Client: The target is sulfiredoxin from Sarcoptiformes: MSSDKLTSIHTAQIDEIHDVPLIVIRRPIPPVLDEVKVKSLMETYKTNPNQIPPIDVMWIKGSEGGNYYYSFGGCHRFEAVKRLKMEKIKCKLFQTSADDLLFYLGTKPDLK

The starting nanobody, numbered sequentially, is: EVQLVESGGGLVQAGGSLRLSCVASGININMLSYAWYRQPPGNERDWVATILLGSTSYADSVKGRFTVSRDNAKNTLYLQMNSLEPEDTATYYCWDDINEIWGQGTLVTVSS

The predicted pose of the binder on its target:
């Protein structure tokens, strides 16, 4: 089997690791980056990627069936993957609601 | 500085119970996602459970037996482990997805 778990079907499998395209992940809080840590992670992604935990991503279903992906952690892992020009990052998806965004953002966007 | 300190490990007979604690300092745990991982002797670190806001997720091997929770007033993450099996023997680690840090680990040994 060579198929990508995310490319075929979005499943609500909370306990599975998904390879999620960076472009669909919304990160509304600017990162505070330690360059040494980013570079160390870049080397680990090349040599032993299984040592790096997947980032936690909030998966929100909109009122009309849209899918929205928010991450608030993992700024160094996300930056490392971006600098390595990787298209996808390993994530754990947690189905949450737009109400949970109030906690992080102070507002609730209208997600359809 | 941010630190995570696990405690509560020990020797327990199969079928028994233990509760692990992870005390966070320098950070407020109610804003973030936290996870438990475990490393069996001679093996890689495996994901056990995650709590993100009010949502929880568990590895298949521990569902129905383990419960992750947190006490925001005590800045403490818990892992309640019931119906322990020898295969649960491992060093258990707390993981902070935002600050990207591990605790020191606490050893759980389950005897048959």
């Amino acid at each position: 089997m060579s198929s990508d778990k995310l490319t075929s079907i979005h499943t609500a499998q909370i306990d599975e690791i998904h390879d999620v395209p960076l472009i669909v992940i919304r990160r509304p809080i600017p990162p505070v980056l330690d360059e040494v840590k980013v570079k160390s992670l870049m080397e680990t992604y090349k040599t032993n990627p299984n040592q790096i935990p997947p980032i936690d991503v909030m998966w929100i279903k909109g009122s009309e069936g849209g899918n929205y992906y928010y991450s608030f952690g993992g700024c160094h892992r996300f930056e490392a993957v971006k600098r390595l020009k990787m298209e996808k990052i390993k994530c754990k998806l947690f189905q949450t609601s737009a109400d949970d965004l109030l906690f992080y953002l102070g507002t609730k966007p209208d997600l359809k | 500085e941010v630190q995570l300190v696990e405690s509560g490990g020990g020797l327990v007979q199969a079928g028994g119970s233990l509760r692990l604690s992870c005390v966070a300092s320098g950070i407020n745990i109610n804003m973030l996602s936290y996870a438990w991982y475990r490393q069996p002797p001679g093996n890689e670190r495996d994901w056990v459970a995650t709590i993100l806001l009010g949502s929880t997720s568990y590895a298949d091997s521990v569902k129905g037996r383990f419960t992750v929770s947190r006490d925001n007033a005590k800045n403490t993450l818990y892992l309640q482990m019931n119906s322990l099996e020898p295969e649960d023997t491992a060093t258990y680690y707390c993981w902070d997805d935002i600050n990207e840090i591990w605790g020191q680990g606490t050893l759980v040994t389950v005897s048959s």

Consultant: The structures and binding changes discussed here are computed predictions, not observations.

Client: What is the verdict on a binder with tryptophan in place of Tyr58 and threonine in place of Asp97: tighter, looser or the same?

Consultant: Far looser, by prediction, so the starting design remains our template. No reliable binding arrangement emerges. In the binder's CDR3, Asp97 forms a salt bridge with target Arg77 and hydrogen-bonds to the target backbone, while Tyr58 in CDR2 only grazes target Asp15. Losing the carboxylate is the likelier cause, though this trial cannot separate the mutations.

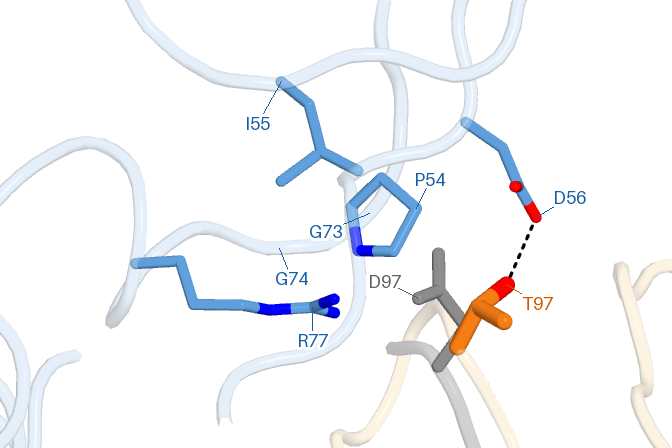
Threonine (orange) in place of binder Asp97 (gray), with target residues including Asp56, Gly74 and Arg77 in blue. Each close-up shows one of several predicted models, with close polar atoms joined by dashes; the text follows the consensus of the predictions, so the two can differ.

Client: How would you sort tyrosine in place of Ile98: stronger binder, weaker binder or no change?

Consultant: A stronger predicted binder, and the new template. Both CDR3 side chains rest against target Phe72 and Gly73, while binder Ser57 loses its contact with target Phe94. A flat aromatic ring may fit better beside a phenylalanine and the exposed backbone of a glycine.

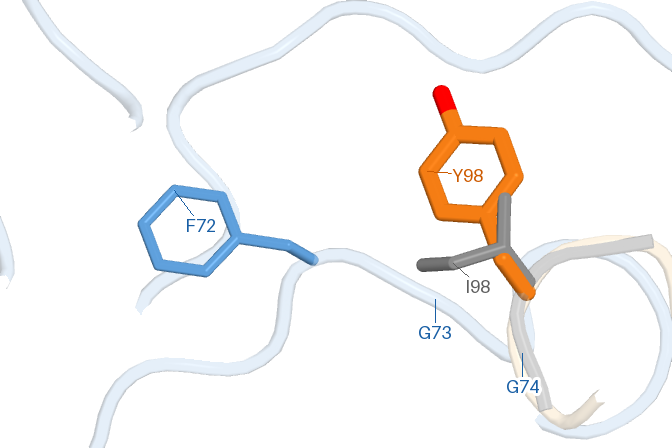
Tyrosine in place of Ile98, with target Phe72, Gly73 and Gly74.

Client: Suppose someone puts asparagine in place of Tyr98. Is that an upgrade?

Consultant: No, a predicted downgrade, so tyrosine stays. Asparagine still meets target Gly73 but loses Phe72, suggesting that a small polar group covers this patch poorly.

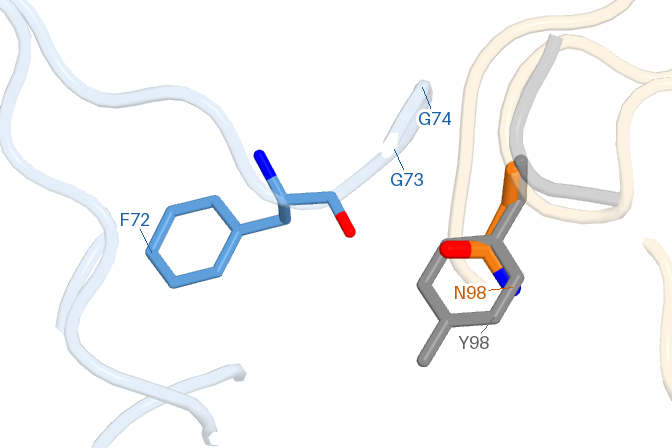
Asparagine in place of Tyr98, with target Phe72, Gly73 and Gly74.

Client: Does aspartate in place of Glu100 enhance binding?

Consultant: No, it sharply reduces predicted binding. In CDR3, Glu100 hydrogen-bonds to the backbone of target His76 and Arg77, bonds to the His76 side chain, and forms a salt bridge with Arg77. Aspartate keeps most of this, including the salt bridge, but loses the packing against Arg77 and the bond to its backbone. Being one carbon shorter, it probably lacks the reach.

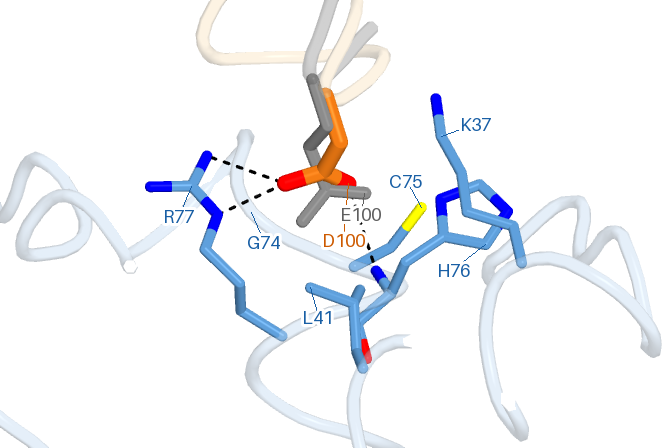
Aspartate in place of Glu100, with target Lys37, Gly74, His76 and Arg77.

Client: Tighter, looser or the same with tyrosine in place of Asn30 and arginine in place of Ser33?

Consultant: Much looser in the model, with no dependable complex. Of these CDR1 residues, Asn30 only brushes target Phe103, while Ser33 hydrogen-bonds to target Asp56. Arginine complements that charge but may be too bulky for the serine's space. The tyrosine could also contribute.

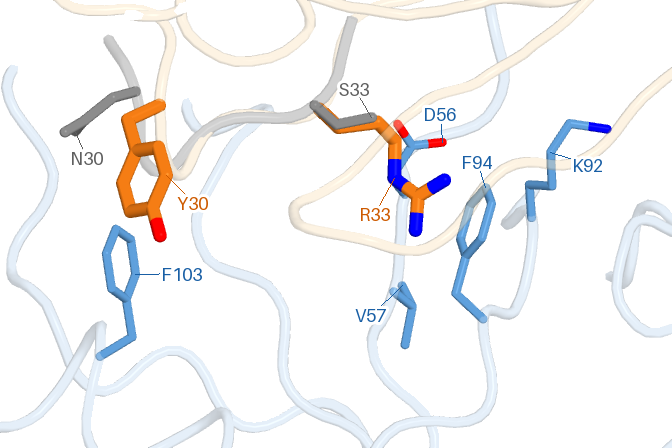
Tyrosine in place of Asn30 and arginine in place of Ser33, overlaid on the earlier pose, with target Asp56, Phe94 and Phe103.

Client: Where does glutamate in place of Asp97 fall: stronger, weaker or no change?

Consultant: Essentially no predicted change, so Asp97 stays. Glutamate preserves the salt bridge to target Arg77 and the bond to the Asp56 backbone. It adds packing against target Ile55 and Arg77 but loses a backbone bond to Gly74, and binder Trp47 and Leu53 shed some contacts. This position seems to accept either acid.

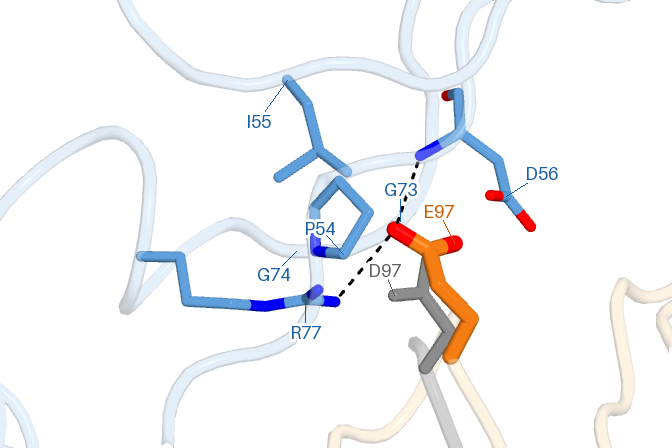
Glutamate in place of Asp97, with target Ile55, Asp56, Gly74 and Arg77.

Client: Would isoleucine in place of Ser55 be an upgrade?

Consultant: Yes, a predicted upgrade, and it joins the template. This CDR2 serine has no lasting contact, whereas isoleucine reaches target His10 and Thr96. Elsewhere, binder Leu32 gains target Tyr104 and binder Leu53 loses target Phe103. The larger nonpolar side chain plausibly buries surface that serine leaves open.

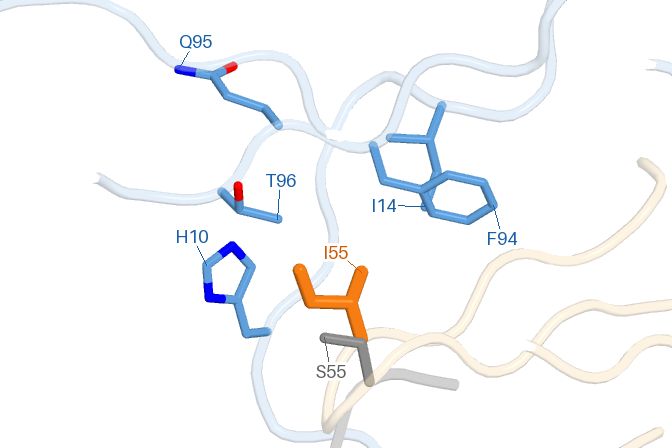
Isoleucine in place of Ser55, with target His10, Phe94 and Thr96.

Client: Does the variant with arginine in place of Leu32 and glutamate in place of Leu53 enhance binding?

Consultant: No, it reduces computed binding. Leu32 in CDR1 lies against target Phe72, Phe103 and Tyr104, while arginine merely skims Tyr104. Leu53 in CDR2 contacts target Asp100 and Tyr104, while glutamate loses that packing and brings a negative charge near Asp100. Either mutation could hurt, since this largely aromatic patch appears to suit nonpolar partners.

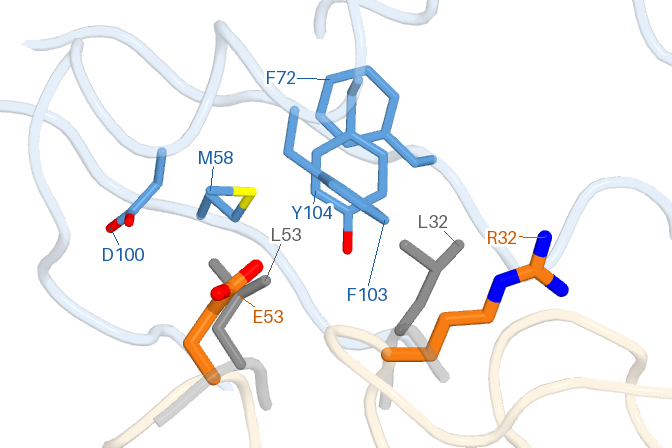
Arginine in place of Leu32 and glutamate in place of Leu53, with target Phe72, Asp100, Phe103 and Tyr104.

Client: What is your verdict on glutamine in place of Glu100?

Consultant: Far looser predicted binding, with no trustworthy placement of the binder. Glutamine has glutamate's length but no charge, so it cannot form the salt bridge to target Arg77. Taken with the aspartate trial, this suggests that both charge and reach matter.

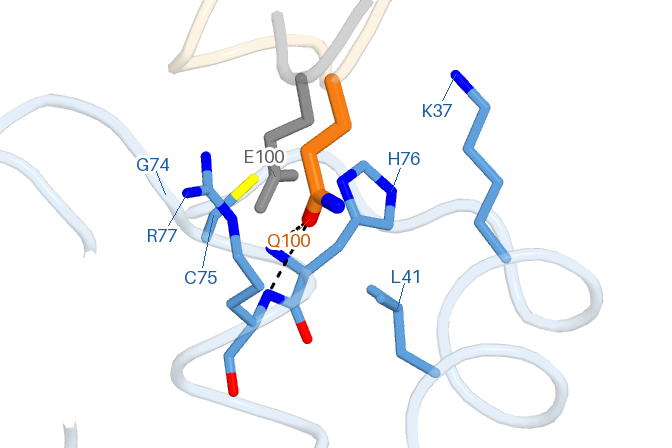
Glutamine in place of Glu100, with target Lys37, His76 and Arg77.

Client: Stronger, weaker or no change for histidine in place of Asn30?

Consultant: No real change is expected, and Asn30 stays. In the current template, asparagine already leans on target Phe103. Histidine does the same, and its ring finds no additional partner.

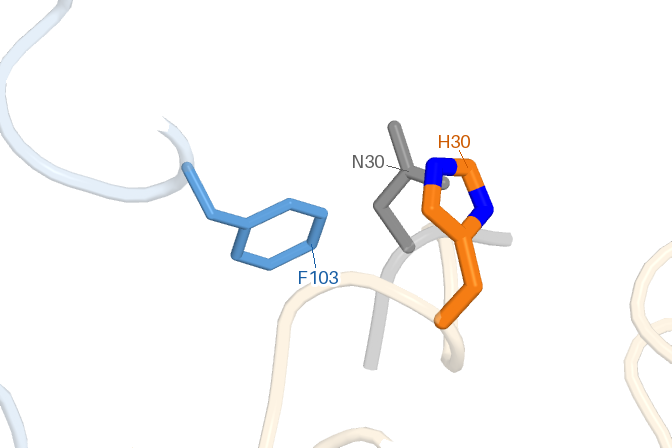
Histidine in place of Asn30, with target Phe103.

Client: Suppose we have phenylalanine in place of Tyr58. Is that an upgrade?

Consultant: No, more of a wash in the prediction. Tyrosine hardly reaches target Asp15, and phenylalanine makes no persistent contact, so the hydroxyl seems dispensable. Binder Leu32 loses target Tyr104 without evident cost. The template is unchanged.

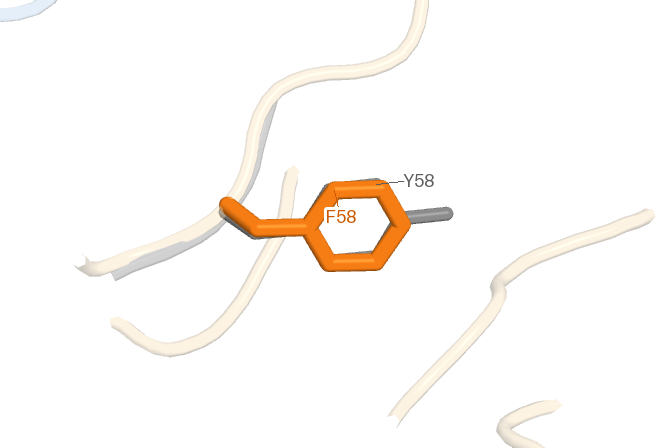
Phenylalanine in place of Tyr58, with no target residue near enough to show.

Client: Does phenylalanine in place of Glu100 enhance binding?

Consultant: No, it greatly reduces modelled binding. The ring settles against target Leu41 and Arg77, but the salt bridge and hydrogen bonds vanish. The binder shifts, with its Ser57 gaining target Phe94 and its Leu32 losing target Tyr104. Nonpolar packing apparently cannot replace the carboxylate's network.

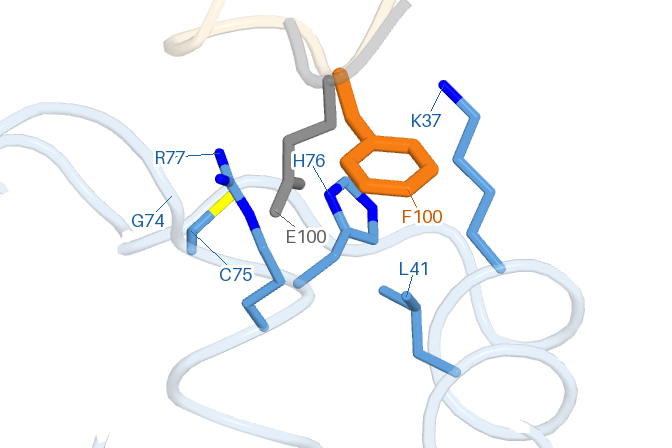
Phenylalanine in place of Glu100, with target Leu41, His76 and Arg77.

Client: Tighter, looser or the same with lysine in place of Gly54 and arginine in place of Tyr58?

Consultant: About the same, by prediction, so neither is kept. In CDR2, position 54 has no stable contact before or after, and position 58 still just grazes target Asp15. Binder Leu53 trades target Tyr104 for Thr96. The new charges probably remain mostly in solvent.

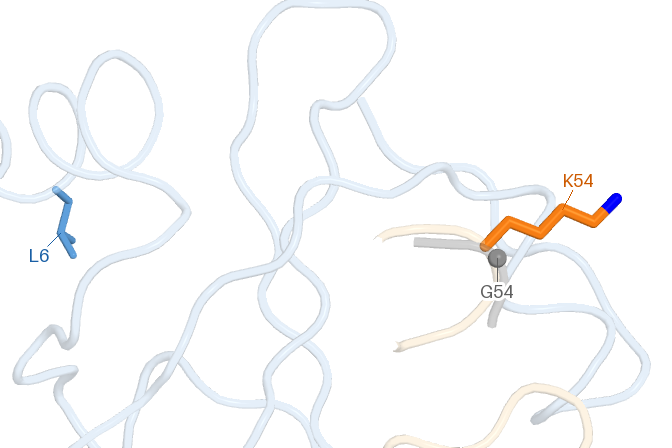
Lysine in place of Gly54, with target Leu6.

Client: Which bin takes threonine in place of Ser57: stronger, weaker or no change?

Consultant: No appreciable change in predicted binding, so Ser57 stays. This CDR2 serine sits at the fringe of target Asp15 and Phe94. Threonine, with its extra methyl group, makes firmer contact with Phe94, but apparently too little to matter.

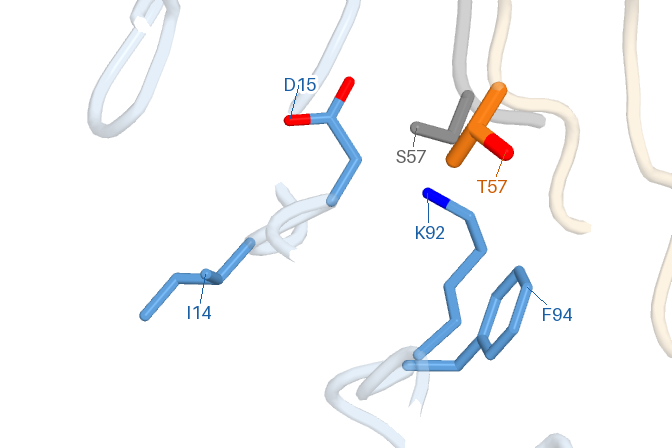
Threonine in place of Ser57, with target Asp15, Lys92 and Phe94.

Client: Would arginine in place of Ser57 with lysine in place of Asp97 be an upgrade?

Consultant: No, a large predicted downgrade, leaving no credible binding arrangement. Ser57 is peripheral, whereas lysine reverses the charge that pairs with target Arg77. Repulsion there is a reasonable suspect, although the new arginine may share the blame.

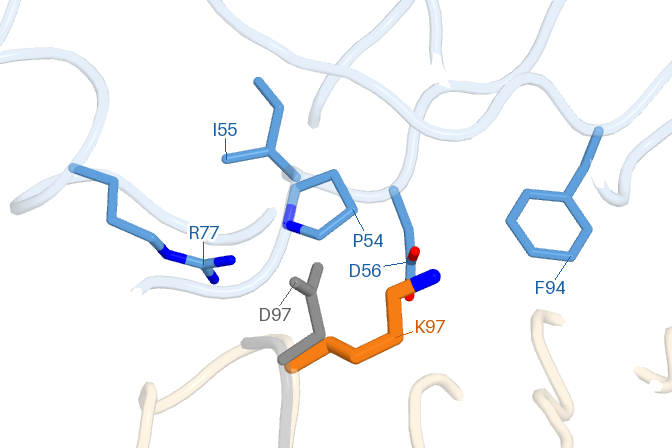
Lysine in place of Asp97, overlaid on the earlier pose, with target Ile55, Asp56 and Arg77.

Client: Does aspartate in place of Tyr98 enhance binding?

Consultant: No, predicted binding falls steeply. Like asparagine, aspartate keeps target Gly73 and loses Phe72. It may also pay a penalty for drawing a charge out of water without a compensating partner.

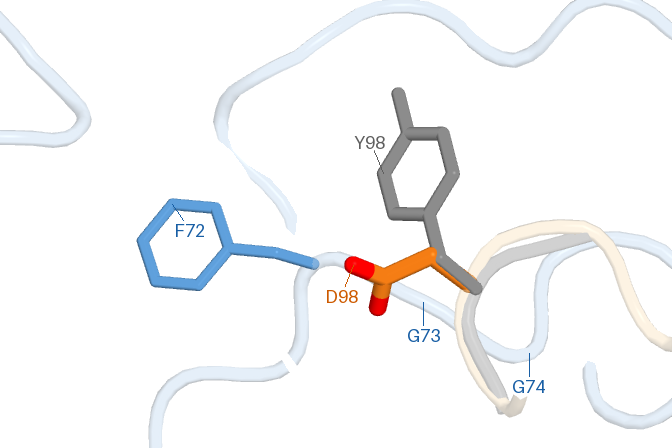
Aspartate in place of Tyr98, with target Phe72, Gly73 and Gly74.

Client: What is the verdict on glycine in place of Met31 with leucine in place of Tyr34?

Consultant: Tighter, by prediction, and both CDR1 mutations enter the template. Met31 has no sustained contact by this stage, while the glycine backbone hydrogen-bonds to target Tyr104. Neither residue at position 34 steadily touches the target. The binder shifts, bringing its Asp97 against target Ile55 and its Tyr98 against target Tyr104. It gives up its Leu32 contact with Tyr104 and the backbone bonds from its Asp97 to target Gly74 and its Asn99 to target Lys37. A more flexible loop may let it reseat, but neither mutation can be credited alone.

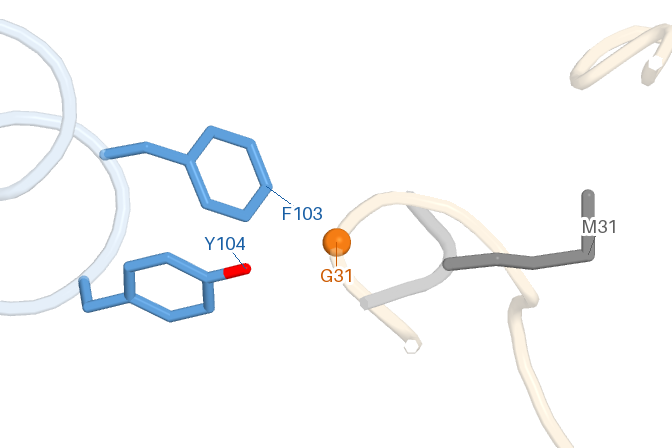
Glycine in place of Met31, with the old binder overlaid on the new pose beside target Phe103 and Tyr104.

Client: How would you sort glycine in place of Leu53: stronger, weaker or no change?

Consultant: A much weaker predicted binder, so leucine stays. Glycine loses the packing against target Asp100 and Tyr104, and binder Asn30 leaves target Phe103. Binder Trp47 regains target Asp15 and binder Asp97 recovers its backbone bond to target Gly74, but these seem a poor exchange for the leucine's bulk.

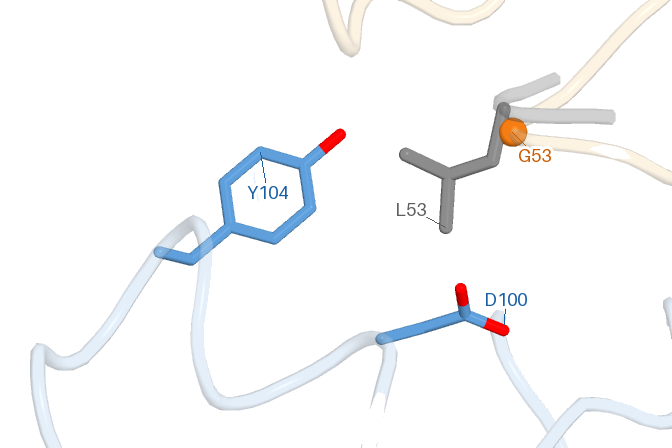
Glycine in place of Leu53, with target Asp100 and Tyr104.

Client: Which design is best overall?

Consultant: The one with glycine in place of Met31, leucine in place of Tyr34, isoleucine in place of Ser55 and tyrosine in place of Ile98. It is predicted to bind far better than the start, with a confidently modelled interface. Its sequence is: EVQLVESGGGLVQAGGSLRLSCVASGININGLSLAWYRQPPGNERDWVATILLGITSYADSVKGRFTVSRDNAKNTLYLQMNSLEPEDTATYYCWDDYNEIWGQGTLVTVSS

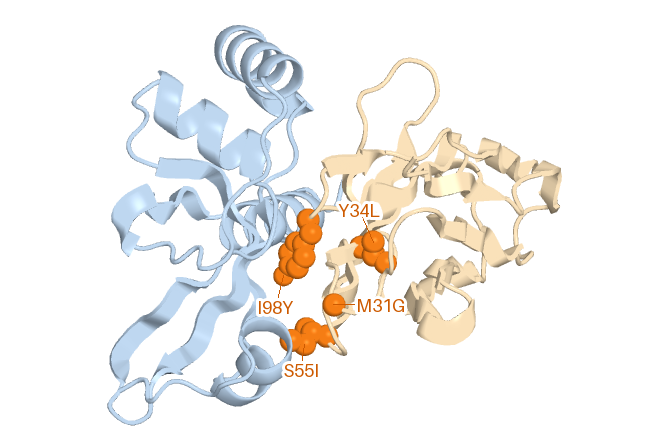
The final complex, with the target pale blue, the binder pale orange and side chains that differ from the start as orange spheres.

Client: What does this target want from a binder?

Consultant: The predictions favor an acidic CDR3 facing target His76 and Arg77. Binder position 100 does best with glutamate, and shorter, neutral or aromatic replacements all fare far worse. Position 97 accepts either acid, while both paired mutations that remove its negative charge do badly.

Around that core, they favor an aromatic ring at binder position 98 against target Phe72 and Gly73, leucine at 53 against target Asp100 and Tyr104, and a nonpolar side chain at 55 against target Thr96. Binder Gly31 and Leu34 help as a pair, whereas positions 30, 54, 57 and 58 offer no gain with the residues tried. Avoid small polar residues at 98 and glycine at 53. On the less certain evidence of paired mutations, also avoid charges at 32 and 53 and a bulky residue at 33.